# An antibody Fv against an HTH crp-type domain-containing protein

## The starting design

The starting design is an antibody Fv that sits across helices and the C-terminal loop of its target, an HTH crp-type domain-containing protein from Gammaproteobacteria.

Target sequence: MIRSLAALVRRLSGNIRTLALKNIYSRLIHLLESRAQQEGDHRVIHERLTHQLMADMIGASREMVSRIMSDLSKGGYIETSRESICIKRRLPSGW

Starting design: VH: QVQLVQSGAEVKKPGSSVKVSCKASGGTFSSYAIHWVRQAPGQGLEWMGVIMPLIDSTYYNQRFKGRVTITADESTSTAYMELSSLRSEDTAVYYCARISPESYSDKAKGVWGQGTLVTVSS VL: DIVMTQTPLSLSVTPGQPASISCRSSQSLLDSKGYTDLHWYLQKPGQSPQLLIYEVSNRASGVPDRFSGSGSGTDFTLKISRVEAEDVGVYYCMQSLFPPATFGQGTKLEIK

Predicted complex (target, then binder):
């Protein structure tokens, strides 16, 4: 009776969390790609986009943005400086 | 250099489950999508699913109707694929793989694990 | 599911001669951003698959330049300008643009 409803709620909550995480990553990737300009073999964002500003723009925590940006940098997808973000290759997209 | 090392061969009975591990070394584990692909004896390659550990995102081939579960443990840089309700037609070599290069992944080269033979027999 | 159809399924080639393998998808492999995630792999006897070409035409690191990929839309081709003995194995095309990812049936290349 009540246990089957609880099982349904847990299943739906899990699906929503997964979609939300994909959504945050997708929104960050979209933000980065929308602000980049083609320069030679690279795409460059000439703006000072702090992690807090990016977080505010996509509706995520600064900590989540920082973690994603760090992983993208360690994976060689981006290279950041004080005044720019260089996108070195196609950013990976989830399904 | 990124390397993918898989757990050893297994012999299983119909109806049981198997869990194959895939340990990644080199590079940053969380930024890699890990795909699972199987190959029955004398047959071609069949895609099973993928995990992106960064966001704990998975996608499964619906041909397996929920029998496949793919997980990752970032603390050990290990991905897992579990196949349940085993049948004899699940006898195959199971691979984990990075199917194409990442941004500066000359080192990755589209790396595949060595394969894990799973034999399902009575 | 996108069906990937390879032709021929078997190929016997004299060393030094060219070879060509076709891969056709049941749907166009071009997304709204212009990407085409079509890849080629070689599985040598007794080995795991290895990447040859990614995203239609890019050679993976360490792959000789006698291998080239081309194509667009639904029609893709892998060419080997001069086949060598080490090229023996089964060649697979794969699309990873639209889920689920799918492989062609494979093309077995043998040396005459």
């Amino acid at each position: 009776m009540i246990r089957s409803l609880a099982a349904l709620v847990r299943r739906l909550s899990g699906n929503i969390r997964t979609l939300a995480l994909k959504n945050i990553y997708s929104r960050l990737i979209h933000l980065l790609e929308s602000r980049a300009q083609q320069e030679g073999d690279h795409r460059v964002i000439h703006e000072r986009l702090t992690h807090q500003l990016m977080a505010d723009m996509i509706g995520a925590s600064r900590e989540m943005v920082s973690r994603i940006m760090s992983d993208l940098s360690k994976g060689g997808y981006i290279e950041t400086s004080r005044e720019s973000i260089c996108i070195k290759r196609r950013l990976p997209s989830g399904w | 250099q990124v390397q993918l090392v898989q757990s050893g061969a297994e012999v299983k009975k119909p109806g049981s489950s198997v869990k194959v591990s895939c340990k990644a070394s080199g590079g940053t584990f969380s930024s890699y999508a890990i795909h699972w692909v199987r190959q029955a004896p004398g047959q071609g390659l069949e895609w099973m699913g993928v995990i992106m550990p960064l966001i704990d995102s998975t996608y499964y081939n619906q041909r397996f109707k929920g029998r496949v579960t793919i997980t990752a443990d970032e603390s050990t840089s290990t991905a897992y694929m579990e196949l349940s309700s085993l049948r004899s037609e699940d006898t195959a070599v199971y691979y984990c793989a990075r199917i194409s290069p990442e941004s500066y992944s000359d080192k990755a080269k589209g790396v595949w694990g060595q394969g894990t033979l799973v034999t399902v027999s009575s | 599911d996108i069906v990937m159809t390879q032709t021929p399924l078997s190929l016997s080639v004299t060393p030094g001669q060219p070879a060509s393998i076709s891969c056709r998808s049941s749907q166009s492999l071009l997304d709204s951003k212009g990407y085409t995630d079509l890849h080629w792999y070689l599985q040598k006897p007794g080995q795991s698959p290895q990447l040859l070409i990614y995203e239609v035409s890019n050679r993976a690191s360490g792959v000789p330049d006698r291998f080239s990929g081309s194509g667009s839309g639904t029609d893709f081709t892998l060419k080997i300008s001069r086949v060598e003995a080490e090229d023996v194995g089964v060649y697979y095309c794969m699309q990873s643009l639209f889920p689920p990812a799918t492989f062609g049936q494979g093309t077995k290349l043998e040396i005459k």

All structures and all shifts in binding described here are computed, and none has been checked by experiment. Residues are numbered sequentially along each chain, without a standard antibody scheme.

Heavy-chain W47, V50 and Y59 gather with light-chain P99 around the target's last residue, W95. Heavy-chain L54 and I55 lie against target Y25, while CDR-H1 reaches target D71 and K74, and CDR-H3 meets target Y77 and R89. Light-chain K33 forms a salt bridge with target E33, and light-chain D37 and E55 pair with target R90.

Each variant is made from, and compared with, the best design so far, called the reference.

## Heavy-chain A to V at position 108

What does a larger, branched side chain do at this CDR-H3 position?

Prediction: The variant ranks about the same, and the reference stays. Neither alanine nor valine makes lasting contact with the target, so the added methyl groups appear to have no target surface to cover.

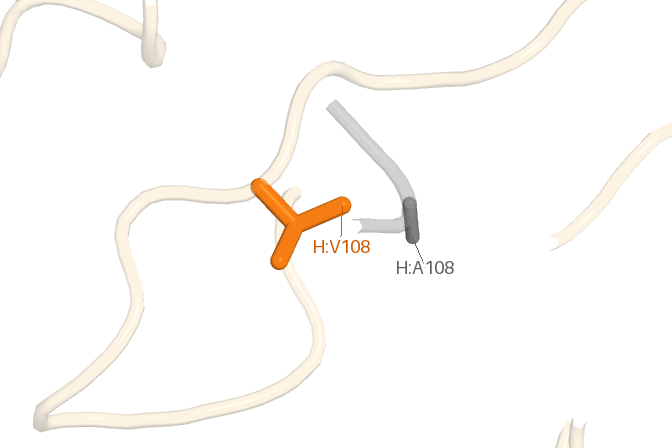
Heavy-chain A to V at position 108, with the old binder laid onto the new pose, the old side chain gray and the new one orange; target residues, blue in close-ups, are too distant to be drawn. The close-ups each come from a single predicted structure, whose polar contacts are dashed; only those that persist from model to model count as bonds in the text.

## Heavy-chain S to I at position 103

How does a hydrophobic residue fare in place of this CDR-H3 serine?

Prediction: Computed binding is essentially unchanged, so serine remains. It rests against target R89 and shares a backbone hydrogen bond with it, whereas isoleucine only grazes target R89 and R90. The serine's contacts seem to contribute little on balance.

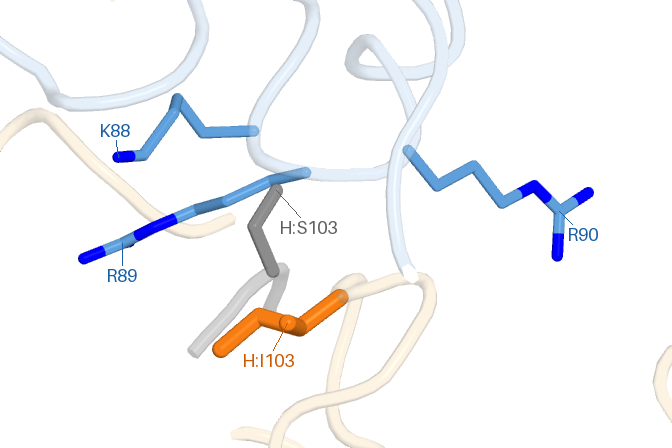
Heavy-chain S to I at position 103 near target K88, R89 and R90, with the old binder laid onto the new pose.

## Heavy-chain T to H at position 28

What follows when an imidazole ring replaces threonine in CDR-H1?

Prediction: The variant ranks better and becomes the reference. Threonine lies against target K74. Histidine keeps that contact and also reaches target D71, touching it and forming a hydrogen bond. The ring extends farther than threonine and can donate a hydrogen bond to a carboxylate, which plausibly suits this spot.

Changes in CDR-H2 may contribute too. Heavy-chain M52 now meets target Y25, heavy-chain L54 meets target I68, and heavy-chain S57 hydrogen bonds to the backbone of target G94.

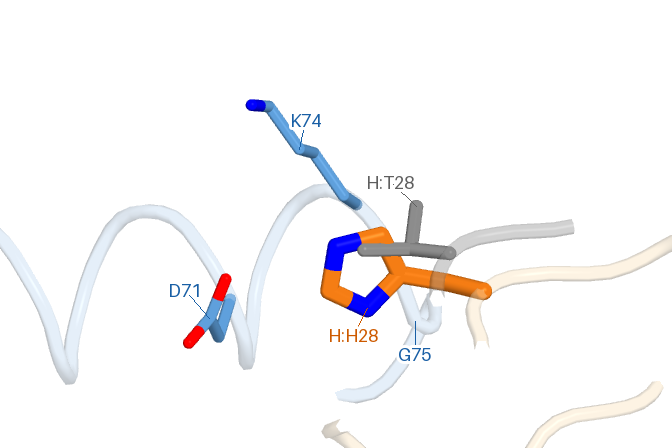
Heavy-chain T to H at position 28, with target D71, K74 and G75.

## Heavy-chain S to V at position 31

Does it matter whether this small CDR-H1 residue is polar or nonpolar?

Prediction: Computed binding goes up, and valine is carried forward. Serine is linked to target Y77 by a backbone hydrogen bond. Valine instead nestles against target D71, L72 and Y77. Covering the leucine and the tyrosine ring with a compact hydrophobic group probably outweighs losing both that bond and the packing of heavy-chain H28 against target D71.

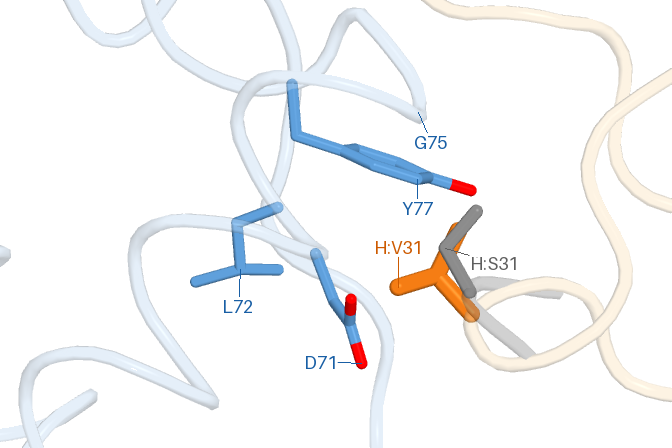
Heavy-chain S to V at position 31, with target D71, L72, G75 and Y77.

## Light-chain K to N at position 33

What happens when this CDR-L1 lysine becomes a shorter, neutral amide?

Prediction: The variant ranks far worse and is set aside. Lysine forms a salt bridge with target E33, which asparagine hardly reaches. Light-chain D31 gains a salt bridge with target R90, but heavy-chain V31 parts from target L72 and heavy-chain Y32 from target Y77. The missing charge pair is the likeliest cause, perhaps compounded by the looser fit of CDR-H1.

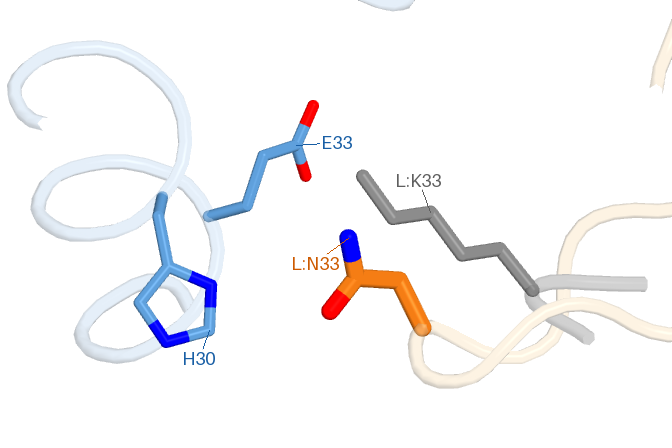
Light-chain K to N at position 33, with target H30 and E33.

## Heavy-chain Y to F at position 32

What is the effect of removing the hydroxyl from this CDR-H1 tyrosine?

Prediction: The ranking hardly moves, and tyrosine stays. Both rings lie against target G75 and Y77, but only tyrosine hydrogen bonds to the backbone of G75. That bond appears to be worth little, as can happen when a polar group has to give up water to make one.

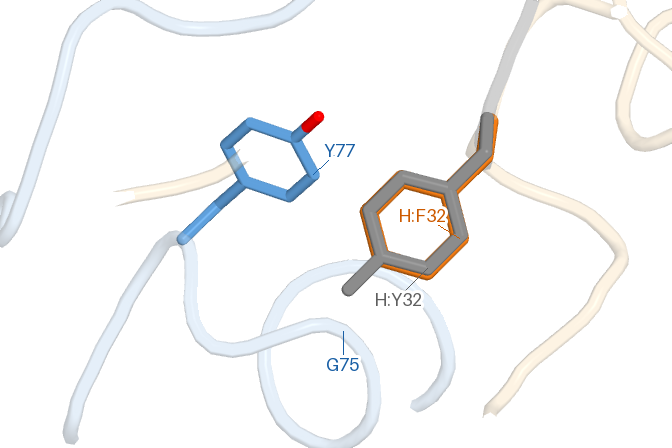
Heavy-chain Y to F at position 32, with target G75 and Y77.

## Light-chain E to W at position 55

How does a large aromatic residue compare with glutamate in CDR-L2?

Prediction: The mutation is expected to hurt and is not kept. In the reference, glutamate only brushes target R90, and tryptophan makes similarly faint contact with target R89 and R90. Heavy-chain E102 gains a hydrogen bond to target Y77, so the contacts alone do not explain the decline. One possibility is that a negative charge near these arginines is useful even without close contact.

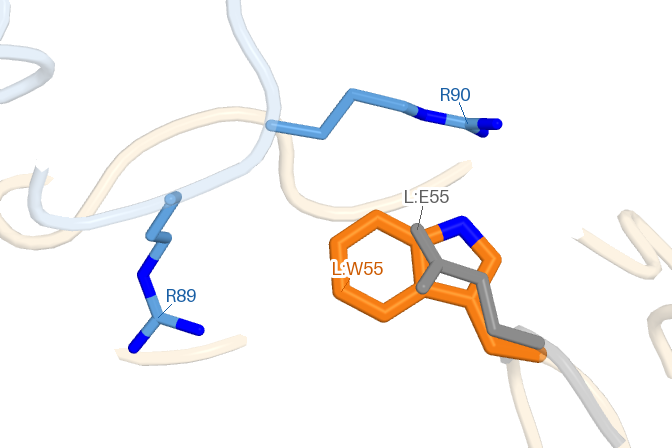
Light-chain E to W at position 55, with target R89 and R90.

## Heavy-chain I to W at position 55

What does extra hydrophobic bulk do at this CDR-H2 position?

Prediction: Computed binding goes down sharply, so isoleucine stays. In the reference it sits against target L21 and Y25. Tryptophan touches both and adds target K22, while heavy-chain Y104 gains contact with target R90 and a backbone hydrogen bond with target K88.

However, heavy-chain S30 loses its hydrogen bond to target D71, heavy-chain V31 leaves target L72, and heavy-chain M52 leaves target Y25. The large ring may fit only by displacing other parts of the interface.

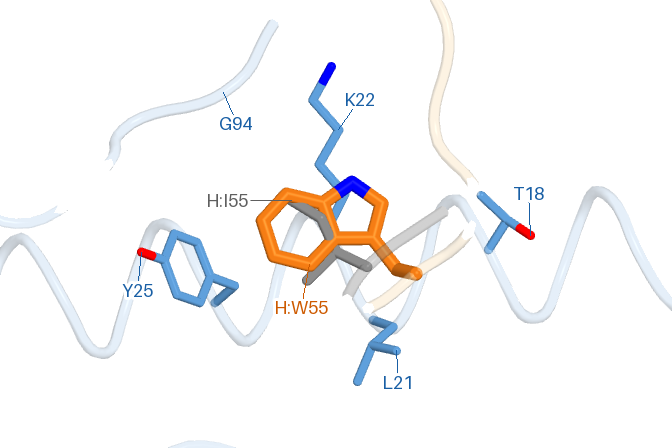
Heavy-chain I to W at position 55, with target T18, L21, K22, Y25 and G94.

## Heavy-chain I to M at position 55

And what of a flexible, unbranched side chain closer to isoleucine in size?

Prediction: This variant also ranks far worse, leaving the reference as it is. Methionine keeps the contact with target Y25 but misses target L21. Heavy-chain M52 again separates from target Y25, and heavy-chain S57 loses its hydrogen bond to the backbone of target G94. Together, the two substitutions suggest that hydrophobicity is not enough here and that isoleucine's compact, branched shape matters.

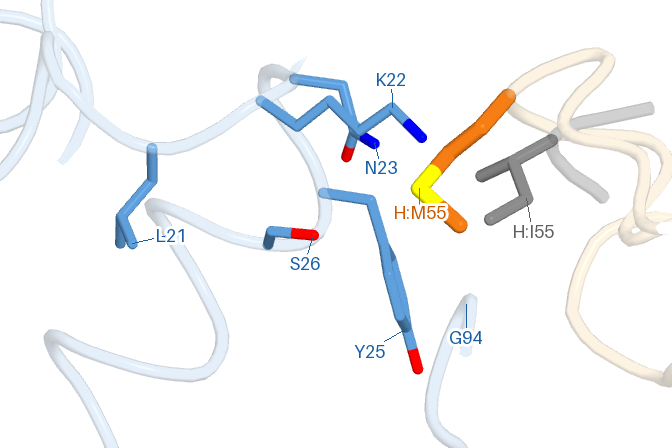
Heavy-chain I to M at position 55, with target residues including L21, K22, Y25 and G94.

## Light-chain Y to L at position 35

What comes of exchanging an aromatic side chain for an aliphatic one in CDR-L1?

Prediction: Computed binding goes down, and tyrosine is retained. Both residues lie against target R90, so the contacts offer no direct explanation. A flat aromatic ring can interact favorably with arginine's positively charged group in a way that leucine cannot, which may account for the difference.

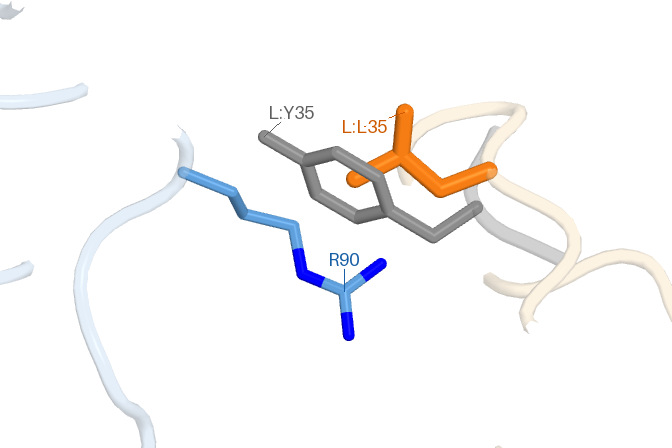
Light-chain Y to L at position 35, with target R90.

## Light-chain K to A at position 33

How does the design respond when this lysine is trimmed to a methyl group?

Prediction: The mutation is expected to hurt greatly, and lysine stays. The salt bridge with target E33 disappears, and alanine finds no stable contact of its own. Heavy-chain M52 gains contact with target S93, but CDR-H1 loosens: heavy-chain S30 loses its hydrogen bond to target D71, and heavy-chain Y32 loses both its bond to the target G75 backbone and its contact with target Y77. Alanine and asparagine both lack lysine's charge and reach, which points to the salt bridge as an anchor.

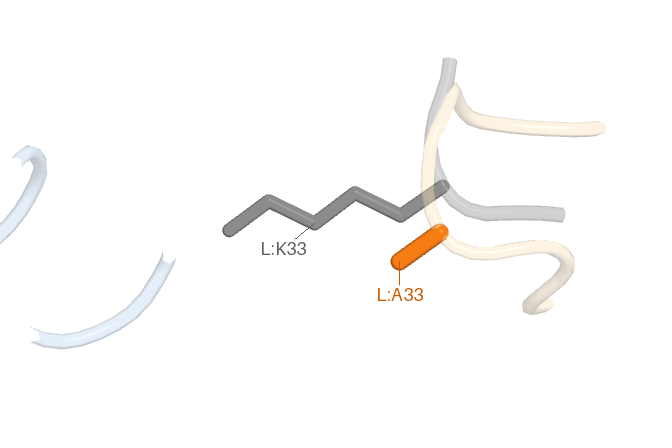
Light-chain K to A at position 33, with the old binder laid onto the new pose and no target residue near enough to be drawn.

## Heavy-chain S to F at position 100

What does a phenyl ring do in place of this small CDR-H3 residue?

Prediction: The variant ranks worse and is dropped. Neither serine nor phenylalanine touches the target consistently, so the contacts leave the result unexplained. The ring might crowd its own loop, but that is conjecture.

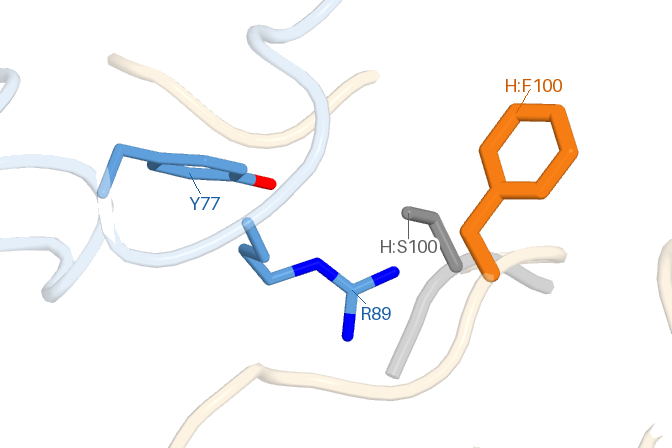
Heavy-chain S to F at position 100, with target Y77 and R89.

## Heavy-chain V to D at position 31

What happens when a negative charge replaces the CDR-H1 valine?

Prediction: The variant ranks far worse, so valine remains. Valine fits against target D71, L72 and Y77, but the aspartate variant cannot be placed reliably on the target, and its contacts are unknown. A carboxylate here would plausibly be repelled by target D71 and be costly to bury beside target L72.

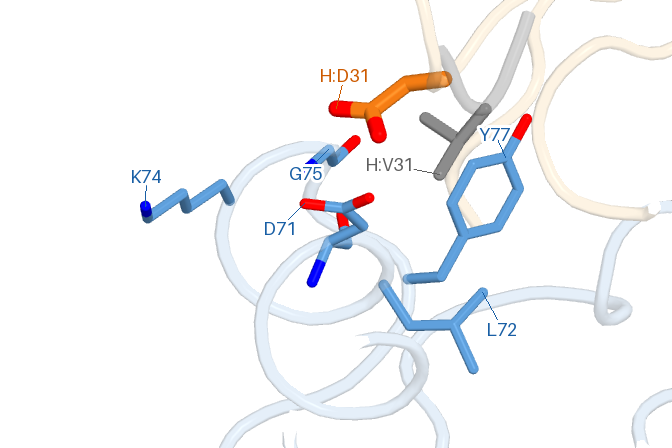
Heavy-chain V to D at position 31, with the variant laid onto the earlier design's pose beside target D71, L72, K74, G75 and Y77.

## Light-chain Y to G at position 54

Does removing this framework side chain altogether make a difference?

Prediction: Computed binding holds about level, and the reference is unchanged. Neither tyrosine nor glycine has a persistent contact with the target, which fits a position outside the working interface. This says little about how well the antibody itself would fold with glycine here.

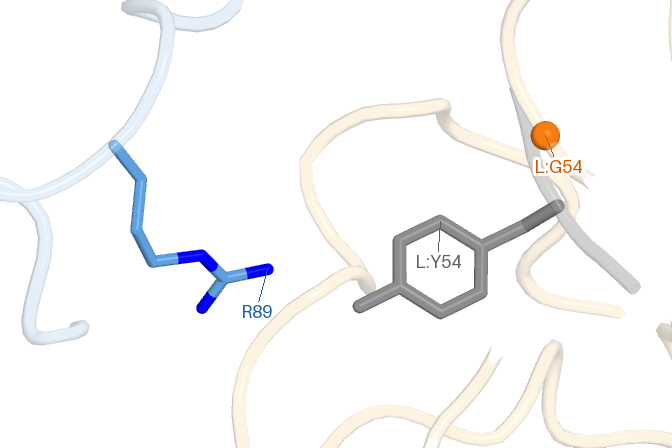
Light-chain Y to G at position 54, with target R89.

## Heavy-chain M to F at position 52

How does a rigid ring compare with flexible methionine in CDR-H2?

Prediction: The two rank about equally, and methionine is kept. It touches target Y25 and P92. Phenylalanine touches these as well as target S93 and G94, while heavy-chain H28 picks up packing and a hydrogen bond with target D71. The position seems to accept either hydrophobic residue, and added contacts need not raise predicted affinity.

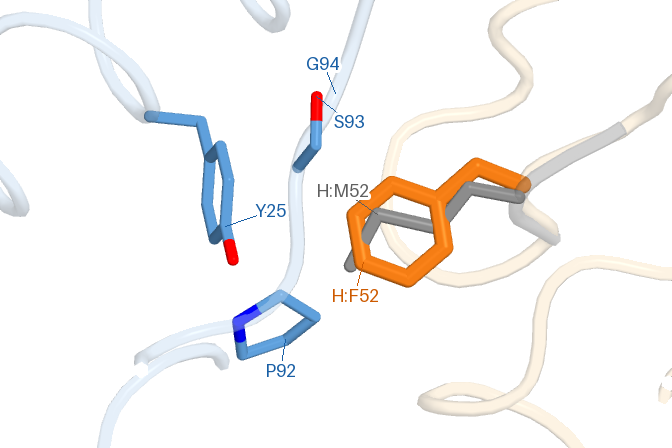
Heavy-chain M to F at position 52, with target Y25, P92, S93 and G94.

## Heavy-chain V to N at position 31

What if the replacement for valine is polar but uncharged?

Prediction: Computed binding goes down steeply, and valine stays. Asparagine gives up valine's contacts with target D71 and L72, lying instead against target G75 and Y77 with a backbone hydrogen bond to Y77. Heavy-chain S30 and Y32 lose their hydrogen bonds to target D71 and G75, respectively, and Y32 also comes away from target Y77. New contacts from heavy-chain E102 and Y104 to target R90 evidently do not compensate.

Serine, aspartate and asparagine all rank below valine, so the site appears to favor nonpolar packing, beyond simply disfavoring a negative charge.

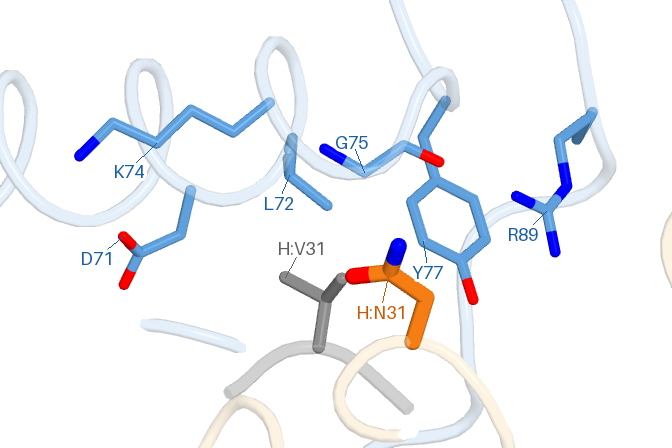
Heavy-chain V to N at position 31, with target residues including D71, L72, G75 and Y77.

## Heavy-chain S to W at position 30

What follows when the neighboring CDR-H1 serine becomes tryptophan?

Prediction: The mutation is expected to hurt badly and is not carried forward. Serine hydrogen bonds to target D71, whereas tryptophan merely skims it. Heavy-chain V31 also loses contact with target L72, and heavy-chain S57 loses its bond to the target G94 backbone. The cost probably combines a missing hydrogen bond with bulk that unsettles the fit.

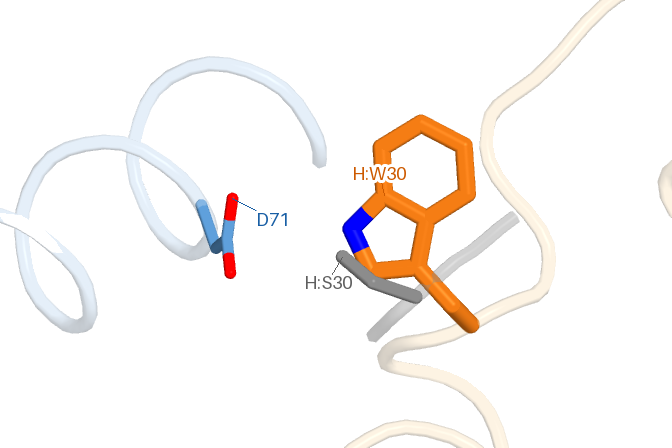
Heavy-chain S to W at position 30, with target D71.

## Light-chain F to Q at position 98

How does a polar amide fare in place of this CDR-L3 phenylalanine?

Prediction: The variant ranks better and becomes the reference. Phenylalanine has no lasting contact with the target, and glutamine only grazes target W95. Elsewhere, heavy-chain A33 and H35 now close against target W95, and heavy-chain Y32 gains a hydrogen bond to target R89. The benefit therefore looks indirect, perhaps because the target's terminal tryptophan settles more snugly between the two chains.

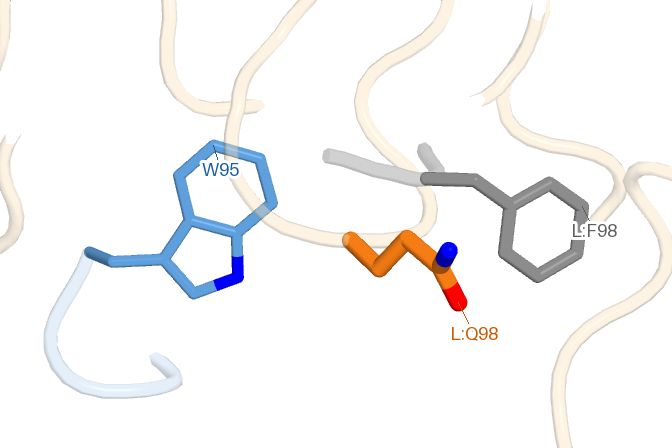
Light-chain F to Q at position 98, with target W95.

## The final design

The best design overall: VH: QVQLVQSGAEVKKPGSSVKVSCKASGGHFSVYAIHWVRQAPGQGLEWMGVIMPLIDSTYYNQRFKGRVTITADESTSTAYMELSSLRSEDTAVYYCARISPESYSDKAKGVWGQGTLVTVSS VL: DIVMTQTPLSLSVTPGQPASISCRSSQSLLDSKGYTDLHWYLQKPGQSPQLLIYEVSNRASGVPDRFSGSGSGTDFTLKISRVEAEDVGVYYCMQSLQPPATFGQGTKLEIK

It carries heavy-chain T to H at position 28, heavy-chain S to V at position 31 and light-chain F to Q at position 98. It ranks far better than the starting design, and its interface is predicted with moderate confidence.

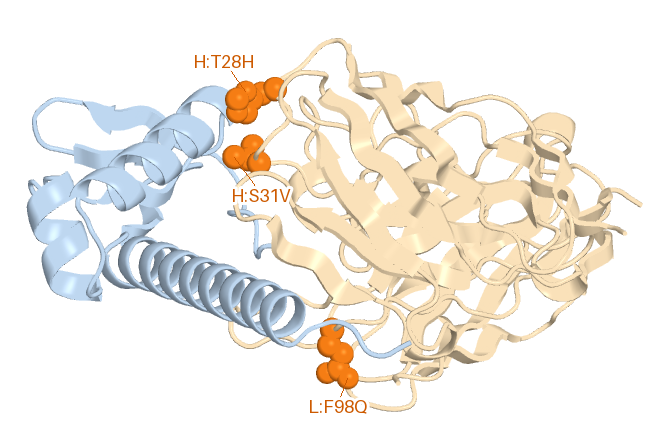
The whole final complex, with the target pale blue, the binder pale orange and the side chains that differ from the start as orange spheres.

## What this target wants from a binder

Around target D71, L72, K74 and Y77, the predictions favor a closely fitted CDR-H1: histidine at heavy-chain position 28, a small hydrogen bond donor at 30 and a compact nonpolar residue at 31. Against target L21 and Y25, they favor branched isoleucine at heavy-chain position 55.

On the light chain, the predictions favor complementary charge. Light-chain K33 pairs with target E33, while target R90 is best served by an aromatic ring at light-chain position 35 and an acid at 55, joined in the final model by light-chain D31 and D37. Target W95 is enclosed by heavy-chain A33, H35, W47, V50 and Y59 and light-chain P99 and A101, with glutamine preferred to phenylalanine at nearby light-chain position 98.

The predictions argue against removing the charge at light-chain position 33, placing a polar residue at heavy-chain position 31, reshaping heavy-chain I55, or putting large rings at heavy-chain positions 30 and 100. They are largely indifferent to the substitutions tried at heavy-chain positions 32, 52, 103 and 108 and light-chain position 54.